Client: My target is large ribosomal subunit protein eL18 from unclassified Candidatus Altiarchaeales: MPRTHEYEDPTRLRLIEELKEAARKNNAKIWRAIAKELSRSRKNRCSVNIWKINRYTSKGDVVVVPGKLLGDGTLDHKVEIAAFRFTESAKKKIEAAGGCVRTIPELVKKNPKGSNVIIMG

The starting binder is this nanobody: EVQLVESGGGVVQPGGSLRLSCAASGFDFDLFNMSWVRQAPGKGPEWVSAIGAANGRTYYADSVKGRFTISRDNSKNTLYLQMNSLRPEDTALYYCAKDKIAFEGAEEAISSQGTLVTVSS

The predicted pose of the binder on its target:
């Protein structure tokens, strides 16, 4: 019989394994930490709104959200953001502020060491 | 699991100073943003200050700017709040938080006991 943590969304499971490999390959503990956050039980998984991004970043920052990025709030500066999932409103607000949206694997390819990446959860 | 233990609170006269400490364990402290939150008697939680892991930037609520200084020592897994020019309205139970920079209403729980600061004549 399936158990919830063993039969999670295949996309989430694949990403977790990809991050563990990236952490080993690049000697980058940040990817292992993000994989751990993605592995948490459903109740403990992170959800971040745009207002938190706006308050706790500055222009040009690079952010990873190891969970879902939601669209509540306003964003008044350019940020590069990778997240497991985005709502459509969150994507629009990021792009309207001149920033960009990435998948987490795209961020890993661009910045394999994870230097200067802010974890926002 | 994540553990956060606050200390350094006490009773002080207006204009006085205190230094709060937060000992952290159960996670890679140097990877995560950290914050201070306070709760005054009969009020909801109020975000006080945050410090970034990757960028080292500090953030302050308007009510404490110029009086409080947040800092961290990653080698000791410890977060600090230097509080100067204390006022009676700073009286509160102070908590540190991993990655959770402010309470988002009643659904976020404080996972630690906090440290009590009382400012009175």
């Amino acid at each position: 019989m399936p158990r919830t943590h063993e039969y999670e969304d295949p996309t989430r499971l694949r990403l977790i394994e990809e991050l563990k490999e990236a952490a080993r390959k690049n000697n980058a503990k940040i990817w292992r930490a993000i994989a751990k956050e993605l592995s948490r039980s459903r109740k403990n998984r992170c959800s971040v709104n745009i207002w938190k991004i706006n308050r706790y970043t500055s222009k040009g920052d690079v952010v990873v959200v190891p969970g879902k990025l939601l669209g509540d709030g306003t964003l008044d500066h350019k940020v590069e953001i990778a997240a497991f999932r985005f709502t459509e409103s969150a994507k629009k607000k990021i792009e309207a502020a001149g920033g960009c949206v990435r998948t987490i694997p795209e961020l890993v390819k661009k910045n394999p060491k994870g230097s200067n990446v802010i974890i926002m959860g | 699991e994540v553990q956060l233990v606050e200390s350094g609170g006490g009773v002080v006269q207006p204009g006085g100073s205190l230094r709060l400490s937060c000992a952290a364990s159960g996670f890679d402290f140097d990877l995560f943003n950290m914050s201070w939150v306070r709760q005054a008697p009969g009020k909801g939680p109020e975000w006080v200050s945050a410090i970034g892991a990757a960028n080292g930037r500090t953030y302050y609520a308007d009510s404490v700017k110029g009086r409080f200084t947040i800092s961290r020592d990653n080698s000791k897994n410890t977060l600090y709040l230097q509080m100067n020019s204390l006022r009676p309205e700073d009286t509160a139970l102070y908590y540190c938080a991993k990655d959770k920079i402010a309470f988002e209403g009643a659904e976020e729980a404080i996972s630690s006991q906090g440290t009590l600061v009382t400012v009175s004549s």

Where do they meet?

Consultant: The target offers helical residues from K29 to E37 and W51 to Y56, plus loop residues including S58, D61 and the largely hydrophobic stretch from N116 to G121. Numbering is sequential along each chain, with no antibody scheme. All structures and binding effects here are computed, not measured.

Client: The first candidate carries F32->H and R57->N. Binder F32 rests against target A33 and I119, while R57 hydrogen-bonds to target S58 and forms a salt bridge with D61. What is predicted for complex formation?

Consultant: It is predicted to be strongly disfavoured. No reliable bound arrangement emerges, so there are no new contacts to read. Histidine is more polar than phenylalanine, and asparagine lacks arginine's charge and reach; either could matter.

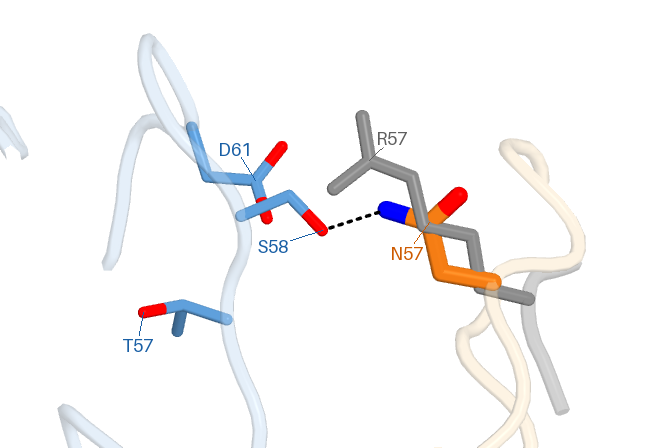
R57->N near target T57, S58 and D61, with the old side chain gray, the new one orange and target residues blue. Only one of the repeated predictions is pictured each time, with dashes for its possible hydrogen bonds; the text follows the consensus of the predictions, so the two can differ.

Client: Does binding rise after A54->W with R57->L? Binder A54 lies against target N116 and I118, and R57 engages target S58 and D61.

Consultant: No, it is expected to fall sharply. The nanobody again cannot be placed with confidence. Leucine cannot pair with D61, and tryptophan may be too bulky for that loop. The start remains the parent sequence.

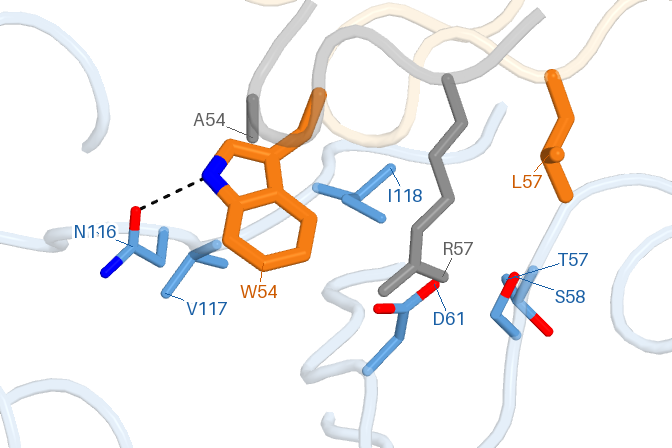
A54->W and R57->L near target S58, D61, N116 and I118.

Client: Binder L31 touches target K29 and I30, and A102 grazes target W51 and Y56. Could L31->I with A102->D weaken the interaction?

Consultant: Yes, it is predicted to weaken it. I31 adds target I119 and D102 leans on Y56, but binder W47 and D99 lose their packing with target R55 and G121, respectively. The cost of putting a carboxylate against an aromatic surface may outweigh the gains.

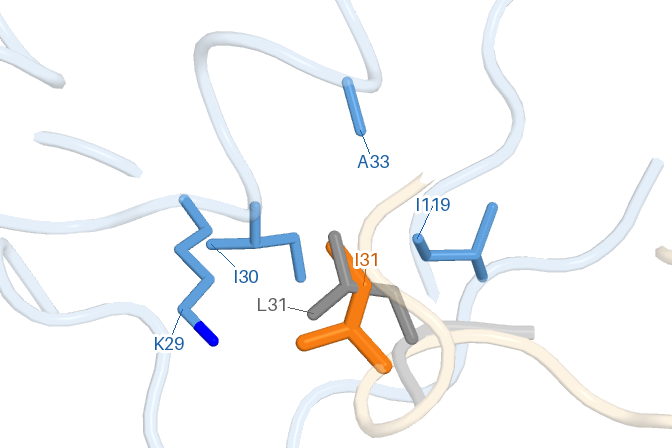
L31->I among target K29, I30, A33 and I119.

Client: Neither F103 nor G105 in the binder touches the target consistently. Is binding preserved, improved or reduced following F103->P and G105->D?

Consultant: Predicted binding is improved, and this becomes the parent sequence. P103 brushes target R55 and Y56, while D105 forms a salt bridge with target K52. The charge pair may help, and proline may stiffen the binder loop, but their contributions cannot be separated.

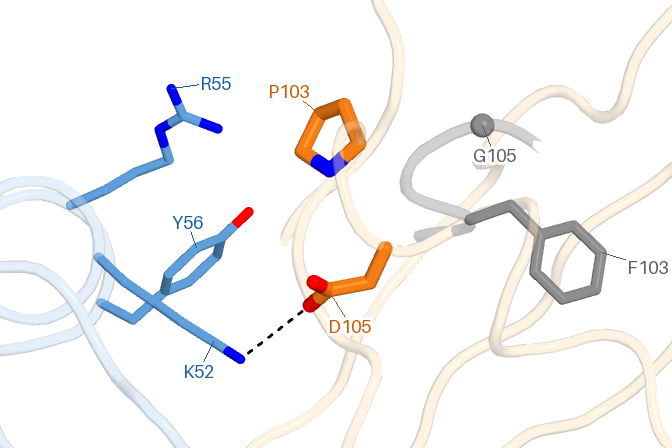
F103->P and G105->D near target K52, R55 and Y56, with the old binder overlaid on the new pose.

Client: Binder A102 now nestles against target W51, K52 and Y56, and E104 touches W51 and pairs with target R55. Is a candidate with A102->F and E104->F a poorer binder than the parent sequence?

Consultant: Yes, a far poorer one as modelled. Neither ring finds a lasting contact, and both the D105 salt bridge and binder I101's backbone hydrogen bond to target Y56 disappear. The added bulk or lost charge may unseat the loop.

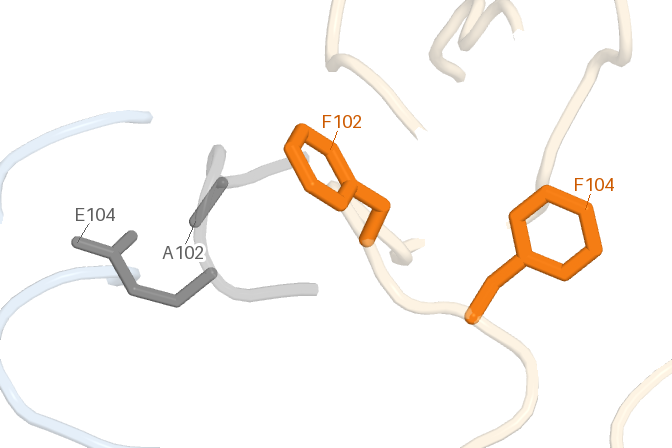
A102->F and E104->F, with the old binder overlaid on the new pose and no target residue close enough to draw.

Client: Predict the effect of D30->Y, L31->E and A102->M on complex formation. Binder D30 pairs with target K29, L31 touches K29 and I30, and A102 meets target W51, K52 and Y56.

Consultant: It is predicted to be heavily disfavoured, with no trustworthy placement. Removing a salt bridge, charging a hydrophobic contact and crowding position 102 are all plausible causes.

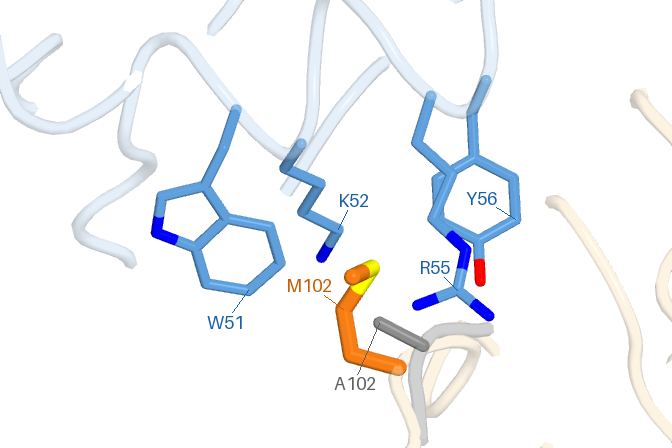
A102->M beside target W51, K52, R55 and Y56.

Client: Binder Y59 lies against target Y56, and D105 pairs with target K52. Does binding rise after Y59->E and D105->W?

Consultant: No, computed binding falls steeply. E59 only skims target R55 and Y56, W105 finds no stable partner, and binder R57 loses its bridge to target D61. Giving up aromatic packing and charge pairing together probably explains the drop.

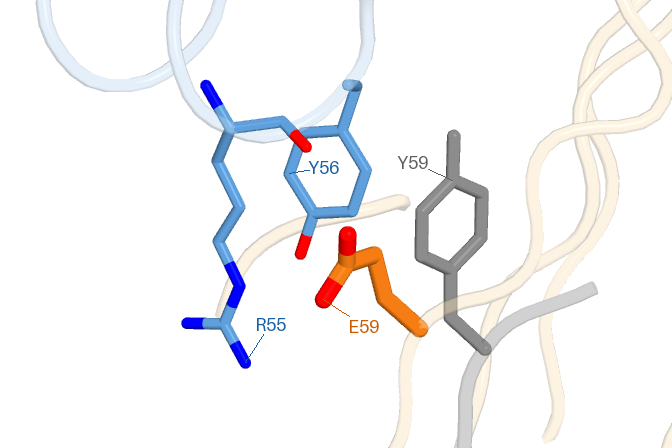
Y59->E beside target R55 and Y56.

Client: Could N33->M with A54->F weaken the interaction? Binder N33 hydrogen-bonds to the backbone of target I119, and A54 touches target I118.

Consultant: Unlikely; the pair is predicted to strengthen it, and both enter the parent sequence. M33 settles against target Y56, and F54 spreads over target N116, V117 and I118. Broader hydrophobic contact may compensate for losing N33's hydrogen bond and the one from binder R57 to target S58.

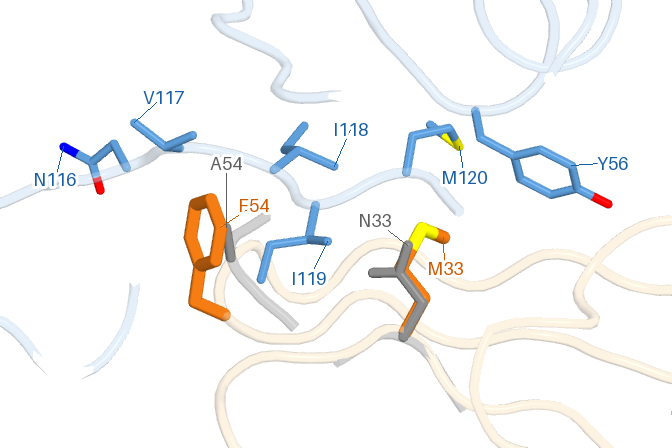
A54->F and N33->M near target Y56 and N116 through M120.

Client: Binder G52 has no persistent contact, while F54 covers target N116 to I118. Is binding preserved, improved or reduced following G52->I and F54->A?

Consultant: Reduced, by prediction. I52 reaches target I118, but A54 lets go of V117, and binder M33 shifts from target Y56 to M120. Isoleucine apparently does not make up for the missing ring, and may carry its own cost.

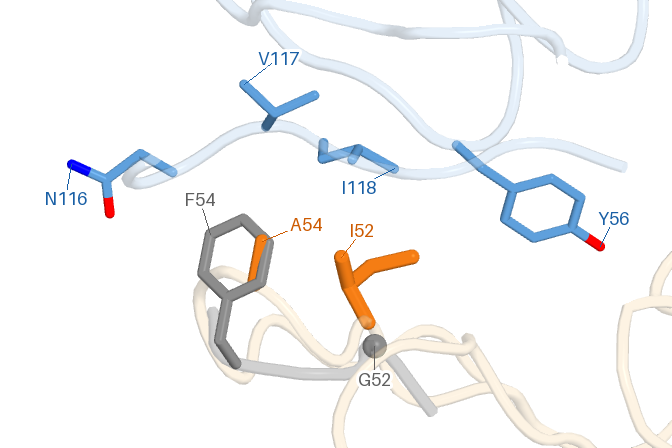
F54->A and G52->I near target Y56, N116, V117 and I118.

Client: Is a candidate with M33->P, F54->V and E104->G a poorer binder? The old residues touch target Y56, N116 to I118, and W51, respectively.

Consultant: Yes, it is expected to be much poorer. P33 hardly reaches target I119, V54 keeps only N116, and G104 has no regular partner. Thinner packing at all these positions is a likely reason, and proline could also distort the backbone.

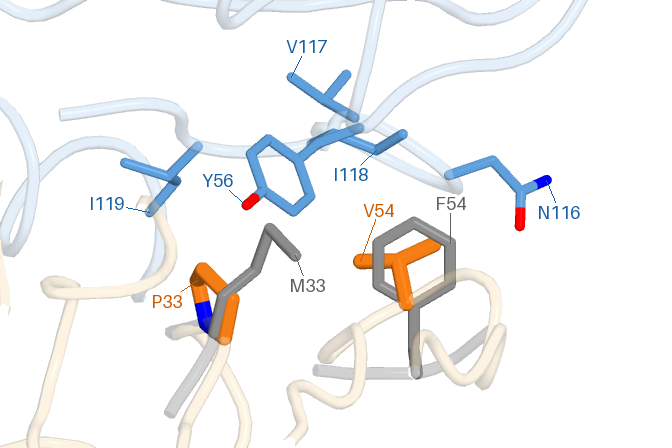
F54->V and M33->P near target Y56 and N116 through I119.

Client: Binder M33 rests on target Y56, and G52 is essentially free of the target. What do M33->N and G52->I do to complex formation?

Consultant: They are predicted to leave it about unaffected, so the parent sequence stays. N33 regains the target I119 backbone, I52 touches target Y56 and I118, and binder R57 recovers target S58. These gains may roughly balance the lost methionine packing.

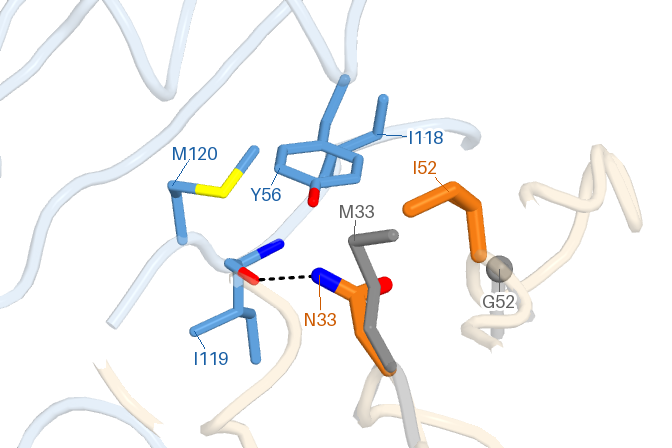
M33->N and G52->I near target Y56, I118, I119 and M120.

Client: Does binding rise if G52->I comes with A102->G instead? Binder G52 lacks a steady partner, and A102 currently touches target W51.

Consultant: No, it is predicted to fall. I52 meets target I118, and G102 makes a backbone hydrogen bond to target Y56 while binder I101 loses its own. Removing alanine's methyl group may sacrifice W51 packing and loosen the loop, though I52 could share the blame.

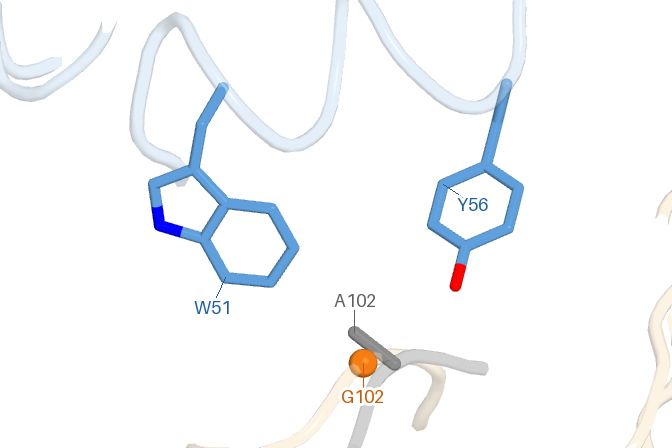
A102->G beside target W51 and Y56.

Client: Binder N55 lightly contacts target I118, and R57 pairs with target D61. Could N55->H with R57->S weaken the interaction?

Consultant: Yes, a large weakening is predicted. H55 just brushes D61, and S57 holds no contact. The lost salt bridge is the likely cause, consistent with the earlier replacements of R57, although none is made alone.

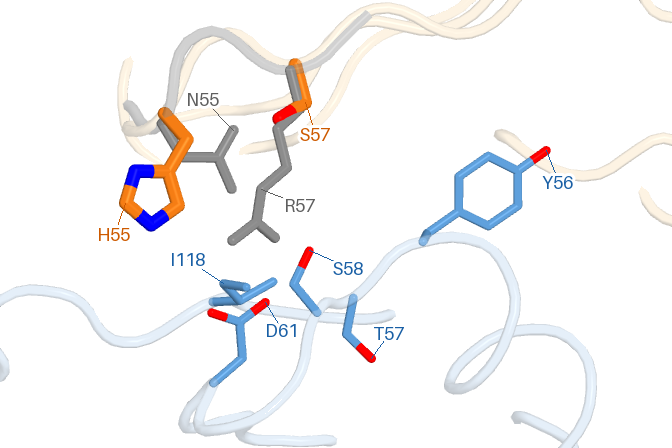
R57->S and N55->H near target Y56, S58, D61 and I118.

Client: Is binding preserved, improved or reduced following F32->R, M33->N and E104->Q? Binder F32 touches target A33, E37 and I119, M33 touches target Y56, and E104 touches target W51.

Consultant: Improved in the prediction, making this the parent sequence. Binder R32 keeps contact with E37 and I119 and adds a salt bridge to E37. N33 bonds to the I119 backbone again, and Q104 stays on W51. Arginine may suit this spot by combining a long nonpolar stem with a positive tip, but no replacement can take sole credit.

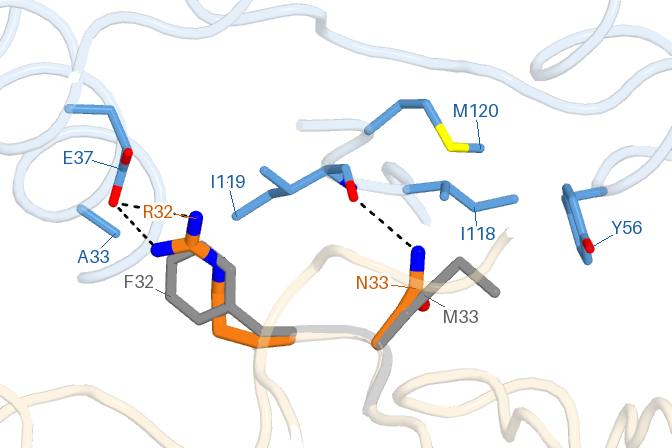
F32->R and M33->N near target A33, E37, Y56 and I119.

Client: Binder R57 still pairs with target D61, and Q104 lies on target W51. Is a candidate with R57->N and Q104->W a poorer binder than the parent sequence?

Consultant: Yes, far poorer as computed, and no dependable complex emerges. Asparagine cannot supply the charge that D61 pairs with, and tryptophan may crowd W51.

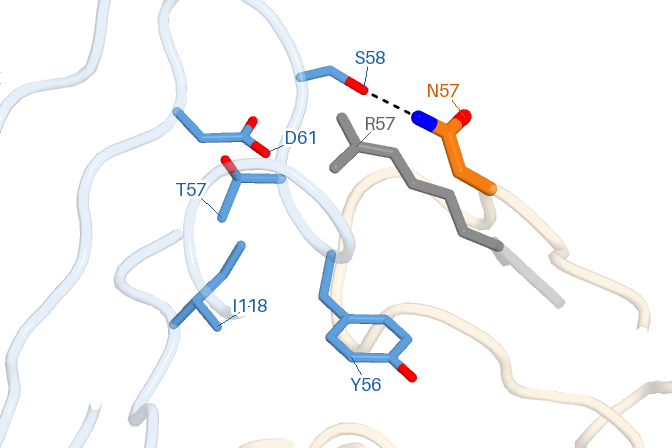
R57->N near target Y56, T57, S58, D61 and I118.

Client: Which candidate is best overall?

Consultant: The one carrying F32->R, A54->F, F103->P, E104->Q and G105->D, with binder N33 as at the start. Its predicted binding is far better than the starting nanobody's, and its interface is modelled with confidence.

Its sequence is: EVQLVESGGGVVQPGGSLRLSCAASGFDFDLRNMSWVRQAPGKGPEWVSAIGAFNGRTYYADSVKGRFTISRDNSKNTLYLQMNSLRPEDTALYYCAKDKIAPQDAEEAISSQGTLVTVSS

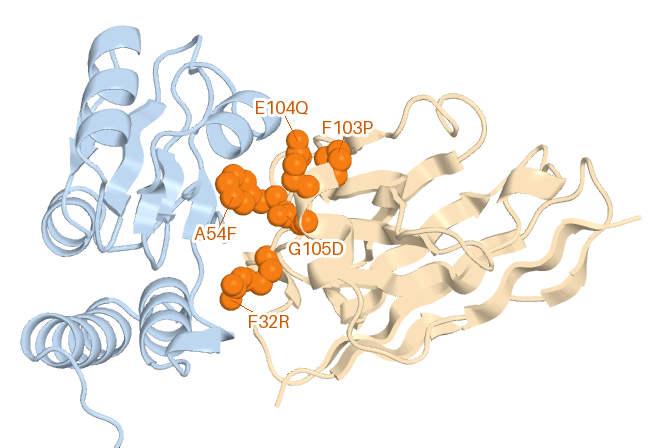
The whole final complex, with the target pale blue, the binder pale orange and side chains that differ from the start as orange spheres.

Client: What does this target want from a binder?

Consultant: The predictions favour complementary charges: binder arginines at 57 and 32 facing target D61 and E37, and aspartates at 30 and 105 facing target K29 and K52. They also favour hydrophobic packing, with binder L31 on target I30, F54 across target N116 to I118, and Y59 and I101 on target Y56.

Binder position 33 accepts asparagine for a backbone hydrogen bond or methionine for packing. Near the target's W51 helix, the favoured loop has a small alanine at 102, proline at 103, and glutamine or glutamate at 104.

Since the replacements come in groups, each preference is an inference. The predictions argue most consistently against replacing binder R57 or A102, and also against shrinking F54, putting acids at 31 or 59, or placing large aromatics at 104 or 105.